Mutational analysis of a minibinder against trigger factor

Target, trigger factor: MIEVTIFNAQKLASRQMGPRAAQAAQAGADIESAVRNQMADRLEENFRSRGIKANVDTKGARKLVAKFVPSTVEQNLAPEVRDRLEEQGIDAEVDVT

Starting minibinder: SFDLFGDDFFALSLNEKLYERLKRFVKREKRRGIESGEARRRVRLAEEVMRELARDIEEMRRRRRQQ

Predicted starting complex, target first:
Amino acid sequence: MIEVTIFNAQKLASRQMGPRAAQAAQAGADIESAVRNQMADRLEENFRSRGIKANVDTKGARKLVAKFVPSTVEQNLAPEVRDRLEEQGIDAEVDVT
Amino acid sequence: SFDLFGDDFFALSLNEKLYERLKRFVKREKRRGIESGEARRRVRLAEEVMRELARDIEEMRRRRRQQ
Repeated sequence: MIEVTIFNAQKLASRQMGPRAAQAAQAGADIESAVRNQMADRLEENFRSRGIKANVDTKGARKLVAKFVPSTVEQNLAPEVRDRLEEQGIDAEVDVT
Repeated sequence: SFDLFGDDFFALSLNEKLYERLKRFVKREKRRGIESGEARRRVRLAEEVMRELARDIEEMRRRRRQQ
């Protein structure tokens, strides 16, 4: 599986929502989790639209986990995921486990 | 290739997710009876943010219908 650890989810939320992100956080909303859930949905949708059998979910406080069938595609996909996240200003660590 | 942030659909969906999270929070606090001044303050803020998010969501939905 590919694990993605996101370090700047709050900043990403602010980039997308402006002051609404800060206001929602003050009210007690878990905006970082919302960002990670949306990122997981978008990654899963992207892989599936390319014919790649993938399931992407959130894990713990800062991670996404992508599971593939067959799992052998993970070694080739991980560098692509890392490059695309970096290009979009997402501060992340990408590991194959 | 993929683009996680390059379209309005990501922003709309994120706003919708946040709205629903705030709605669940408010619902839970009201069920508990809003037992403190701090809880009351947070519920009032959440309801205010929800109104602003609803307006933003409708604006984004309207723009997508026009495209």

All structures and outcomes described here are computational predictions, not experimental measurements.

(1) F5W+S13N was expected to leave affinity about where it was in the starting design. In the binder's N-terminal loop, F5 had lain against target L12, Q16, M39 and I90, whereas tryptophan lay against M39 and Q88 and kept the backbone hydrogen bond to Q88. On helix 1, binder N13 met target Q38 more fully than serine had. The starting design remained the current lead.

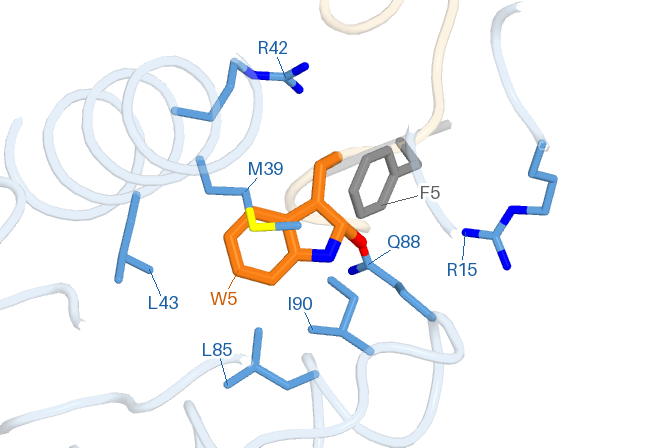
F5W, with the old side chain in gray, the new one in orange and target residues, including M39, Q88 and I90, in blue. Each close-up shows one of several predicted models, with close polar atoms joined by dashes; the text follows the consensus of the predictions, so the two can differ.

(2) D3Q+R21L made no clear difference to predicted stability. Binder position 3 kept its hydrogen bond to target R42, a backbone interaction that needs no particular side chain. On helix 1, leucine gave up the hydrogen bond from R21 to target S33 and only grazed D30 and A34, suggesting that this bond was dispensable. Neither mutation was kept.

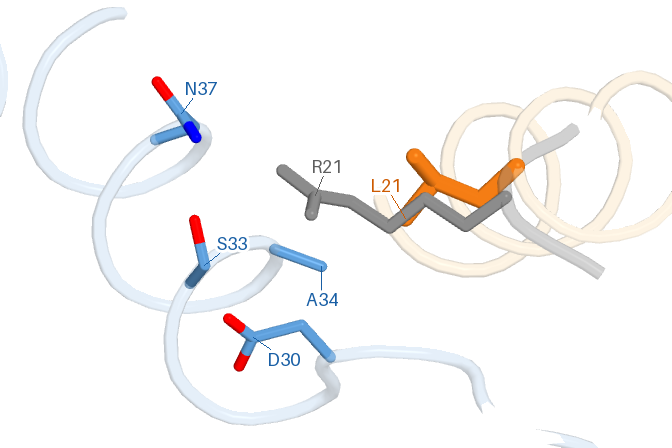
R21L beside target D30, S33, A34 and N37.

(3) R21H+L22A was predicted to destabilize the complex and was discarded. In the current lead, these helix 1 neighbors engaged the target at S33 and A34 (through R21) and A29 (through L22). The variant could not be placed reliably on the target, so its contacts are unknown. Loss of leucine's nonpolar bulk is a plausible cause, but its effect was not separated from that of the histidine.

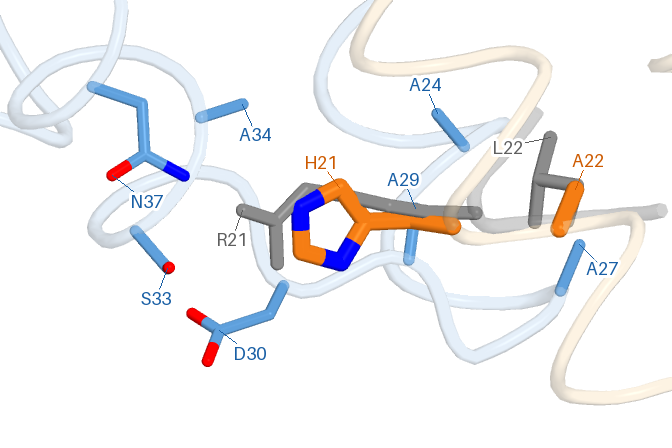
R21H+L22A near target A29, D30, S33 and A34.

(4) S1D+K17V was expected to bind about as well as the current lead and was not retained. The binder's first residue preserved its backbone hydrogen bond to target N46. On helix 1, K17 had rested along target N37 and Q38 and formed a salt bridge with D41, while the short valine scarcely reached A34 and Q38. The salt bridge therefore appeared nonessential.

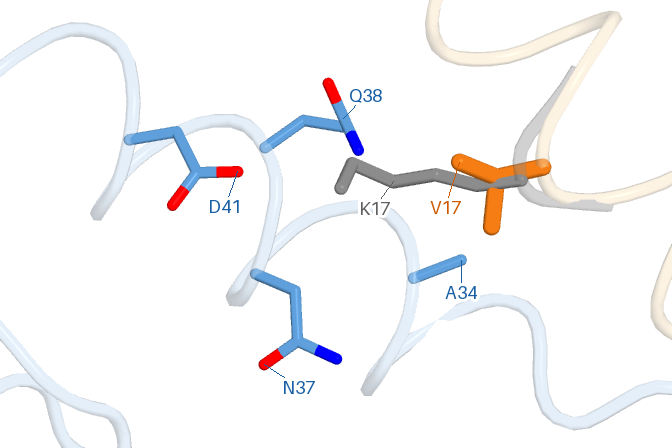
K17V facing target A34, N37, Q38 and D41.

(5) G6L was predicted to stabilize the complex and became the current lead. The loop glycine had made no lasting contact, whereas leucine reached target Q16 and Q88. Binder F5 also gained contact with target L85 and Q88, and binder L18 with target A34, although binder D3 and L4 lost their interactions with target R42 and L4 its backbone hydrogen bond to Q88. This lone mutation probably helped by covering more surface, and perhaps by restricting a flexible loop.

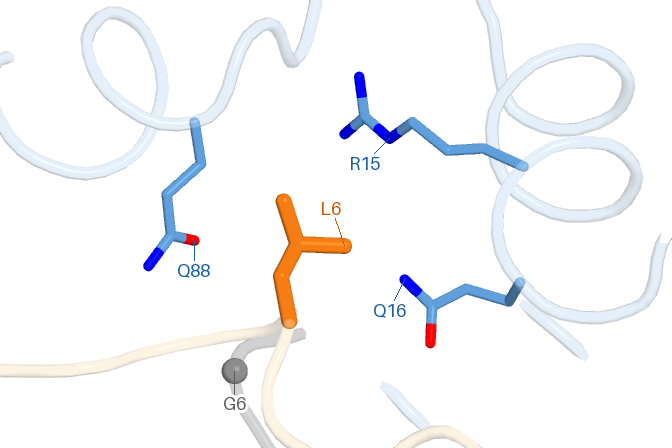
G6L with target R15, Q16 and Q88.

(6) N15W+L45A was expected to reduce affinity and was dropped. Binder N15, on helix 1, had touched target M17, and binder L45, on helix 2, had covered target Q26 and A27. No dependable bound arrangement emerged for the variant. Tryptophan may have crowded M17, or alanine may have left helix 2 with too little contact.

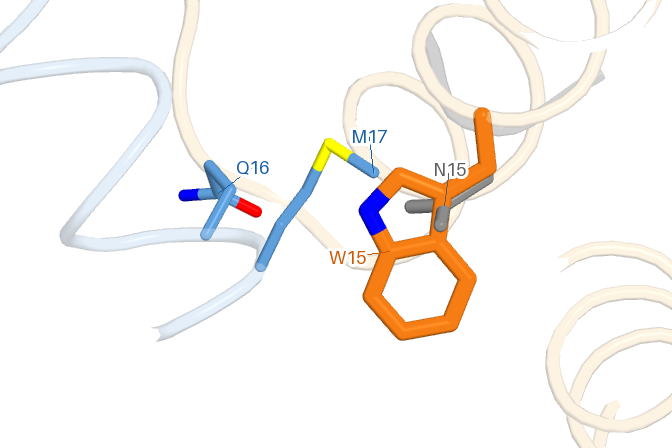
N15W next to target Q16 and M17.

(7) F9Y+E52V gave what was expected to be a weaker binder, leaving the current lead in place. Tyrosine on helix 1 lay against target R42, which F9 had only brushed. On helix 2, valine still touched target R20 but could not form the glutamate's salt bridge, and binder R55 now sat close to that same arginine. Repulsion between the positive charges may have contributed, although a cost from the tyrosine could not be excluded.

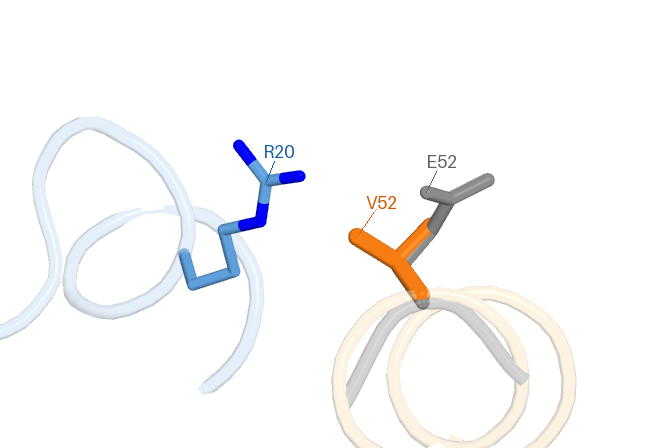
E52V opposite target R20.

(8) D3L+L14A was predicted to destabilize the complex severely and was rejected. Binder D3, in the loop, had made only marginal contact with target Q88, whereas L14 on helix 1 had occupied a nonpolar patch formed by target M17, A34 and V35. The variant's placement was too uncertain to interpret. Since position 3 had tolerated glutamine, truncating L14 was the likelier cause, though it was not tested alone.

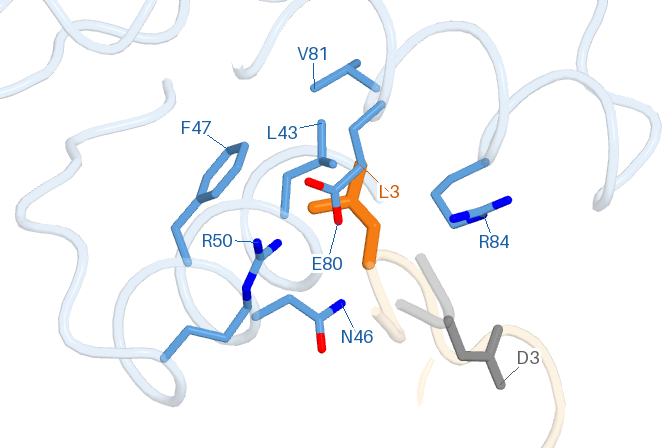
D3L amid target L43, N46, F47, E80, V81 and R84.

(9) R21Q+E52L was expected to enhance affinity greatly, and both mutations were carried forward. On helix 1, glutamine kept the arginine's hydrogen bond to the backbone of target D30 and settled against D30 instead of A34. On helix 2, leucine stayed against target R20 without a salt bridge, presumably using the arginine's aliphatic stem, which it may cover better than the shorter valine did. Binder L14 gained target A13 and binder L22 gained target A27 and A29, while binder L45 lost target Q26. Closer seating of helix 1 may explain the gain, which could not be assigned to either mutation.

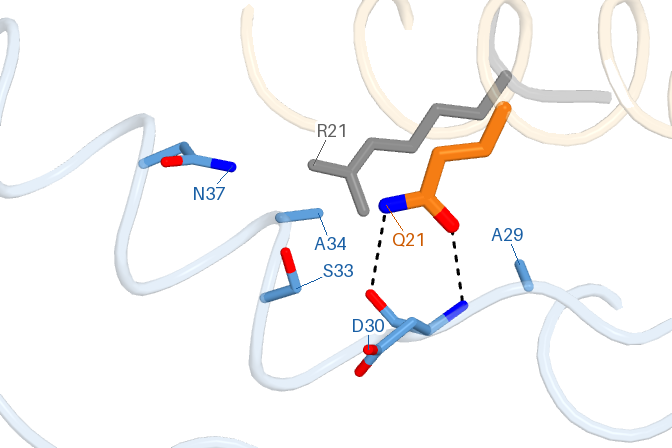
R21Q alongside target A29, D30, S33 and A34.

(10) With Q21N+L45Y, the complex was predicted to be less stable, and the pair was set aside. Asparagine, one methylene shorter than glutamine, lost the hydrogen bond to the target D30 backbone and touched A29 instead. Tyrosine on helix 2 kept contact with target A27 and added contact and a hydrogen bond with Q26. Either these additions failed to offset the loss at D30, or the tyrosine carried a cost of its own.

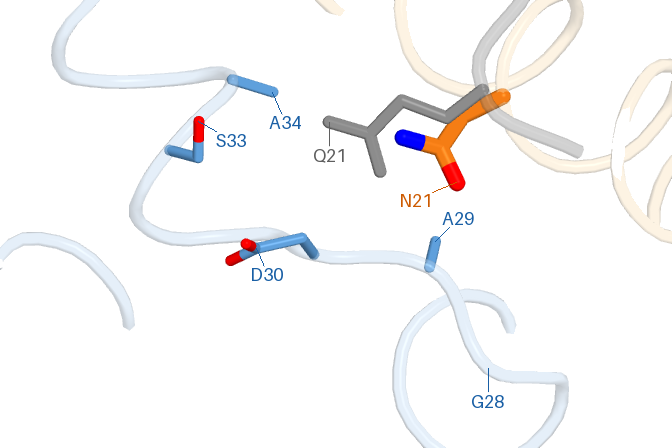
Q21N by target G28, A29 and D30.

(11) L4F+F5N left expected affinity essentially unchanged and was not adopted. Binder L4 had touched target L43, and phenylalanine there extended to R42, L85 and I90 as well. Asparagine at position 5 relinquished target I90 but formed hydrogen bonds with Q88 and, through the backbone, R42. The loop's aromatic ring had in effect moved by one position, which may have compensated for the removal of F5.

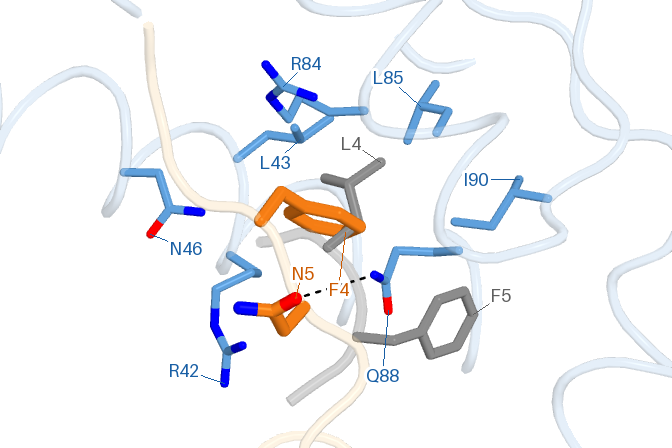
L4F+F5N among target R42, L43, L85, Q88 and I90.

(12) S13G+K17R yielded what was expected to be a stronger binder, which became the current lead. Glycine on helix 1 largely gave up the serine's contact with target Q38. One turn along, arginine preserved the lysine's contacts, including the salt bridge to target D41, and added contact with A34 and a hydrogen bond to Q38. Binder F9 and D3 gained backbone hydrogen bonds to target Q38 and N46, respectively. Removing the serine may have made room for the new bonding around Q38, but the individual contributions were unresolved.

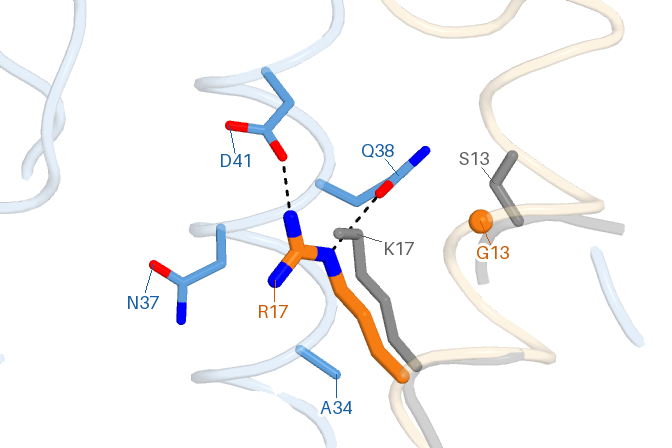
S13G+K17R across from target A34, N37, Q38 and D41.

(13) R17E+L18V was predicted neither to stabilize nor to destabilize the complex appreciably, so the current lead stood. On helix 1, glutamate lost the salt bridge to target D41 but formed hydrogen bonds with N37 and Q38. Valine held on to target M17 and I31 while losing A34. Tolerance of a charge reversal suggested that bonds to the target's amide side chains could stand in for the ion pair.

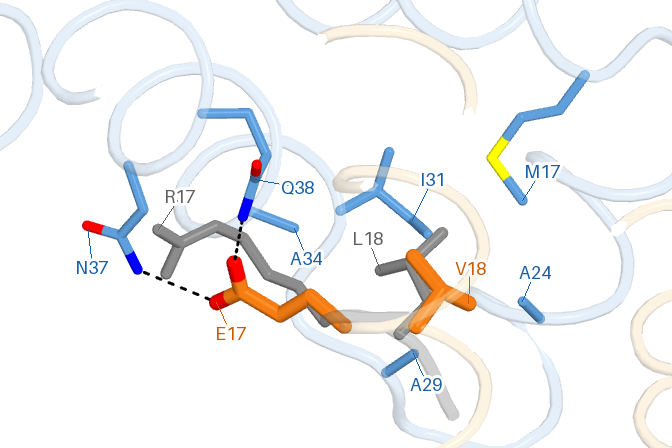
R17E+L18V with target M17, I31, A34, N37 and Q38.

(14) For R17Q+L45F, expected affinity was similar to that of the current lead, and neither mutation was kept. Glutamine on helix 1 retained contact with target A34 and the hydrogen bond to Q38, but lost N37 and the D41 salt bridge. Phenylalanine on helix 2 covered target Q26 and A27, as leucine did in the current lead, so the larger ring apparently added little.

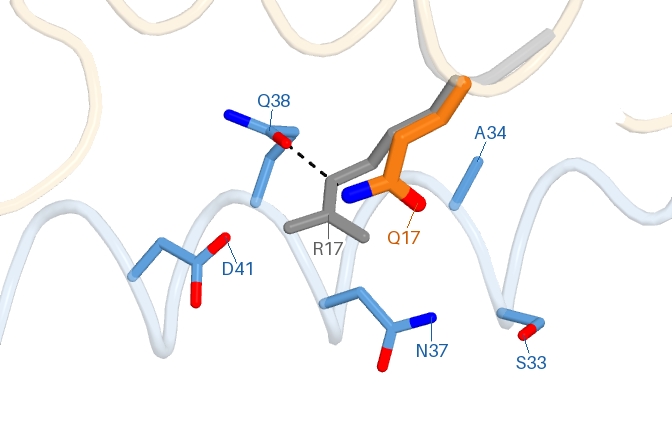
R17Q near target A34, N37, Q38 and D41.

(15) F2Q+N15T was expected to enhance affinity and was taken as the current lead. Binder F2 had lain against target N46 and E80, with a backbone hydrogen bond to R84, whereas glutamine only skimmed N46, S49, R50 and R84. Threonine on helix 1 touched target M17, as asparagine had. These local contacts did not explain the gain. However, binder L4 acquired a backbone-to-backbone hydrogen bond with target L43 and contact with E80, and binder F10 a backbone hydrogen bond to target Q38. Removing the ring may have let the loop reseat, although threonine could also have contributed.

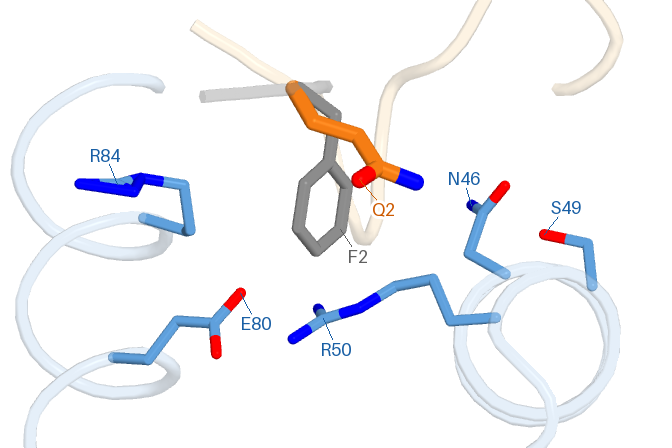
F2Q beside target N46, S49, R50, E80 and R84.

(16) F5L+R17Y was predicted to destabilize the complex and was not carried forward. In the loop, leucine kept target M39, L43, L85 and I90 and added R42, but lost V81 and the backbone hydrogen bond to Q88. Neighboring binder L4 lost its hydrogen bond with target L43 and its contacts with E80 and V81. Tyrosine on helix 1 bonded to target N37 but gave up Q38 and D41. Because position 17 had tolerated varied residues, disturbance of the loop seemed the likelier cause, though tyrosine was not ruled out.

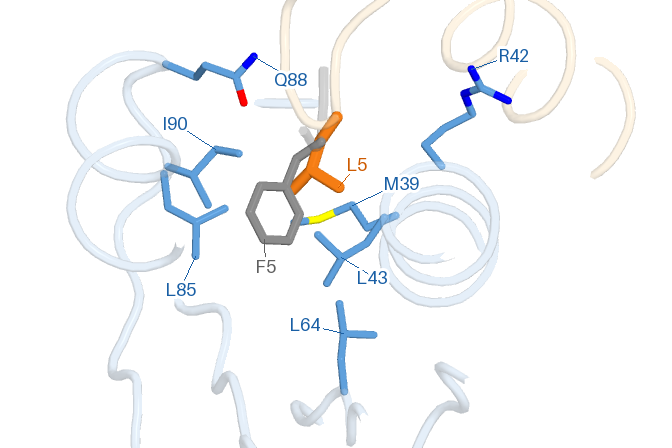
F5L surrounded by target M39, R42, L43, L85, Q88 and I90.

The best design overall was variant 15, which carried F2Q+G6L+S13G+N15T+K17R+R21Q+E52L and was expected to be a much stronger binder than the starting design. Its interface was modelled with confidence.

Final sequence: SQDLFLDDFFALGLTERLYEQLKRFVKREKRRGIESGEARRRVRLAEEVMRLLARDIEEMRRRRRQQ

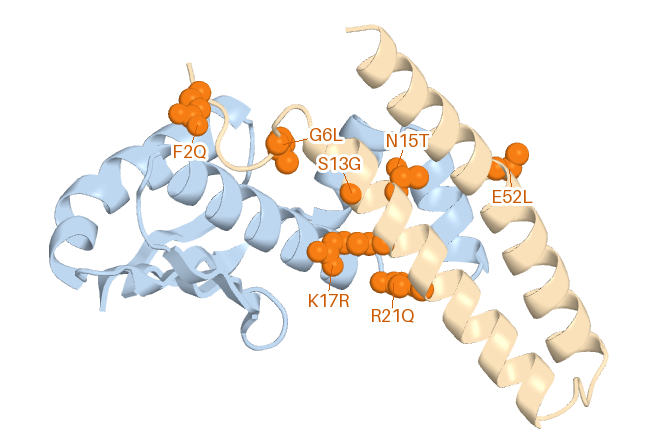
The final complex, with the target in pale blue, the binder in pale orange and side chains that differ from the start as orange spheres.

Taken together, the predictions favored large nonpolar residues at binder positions 4 to 6. L4 and F5 covered the hydrophobic surface formed by target M39, L43, F47, V81, L85 and I90, while the loop's backbone bonded to target N46 and Q88. Leucine in place of glycine at position 6 was the only benefit shown by a single mutation. Position 2 needed no aromatic ring.

On helix 1, the favored design placed F10 against target Q16, Q38, M39 and R42, L14 and L18 on the patch around target M17 and A34, and L22 on target A27 and A29. Small residues suited positions 13 and 15, and glutamine at 21 was long enough to bond to the target D30 backbone. Arginine at 17 engaged target Q38 and D41, although its charge was not required. On helix 2, the predictions favored leucine or phenylalanine at 45 beside target A27, and leucine at 52 against target R20. Binder V49 and D56, never varied, supplied nonpolar contact and a salt bridge to R20, respectively.

The predictions disfavored variants with alanine in place of binder L14, L22 or L45, as well as those with tryptophan at 15, histidine or asparagine at 21, tyrosine at 45, F9Y+E52V or F5L+R17Y. All of these cautions came from paired mutations, so they apply most firmly to the combinations tested.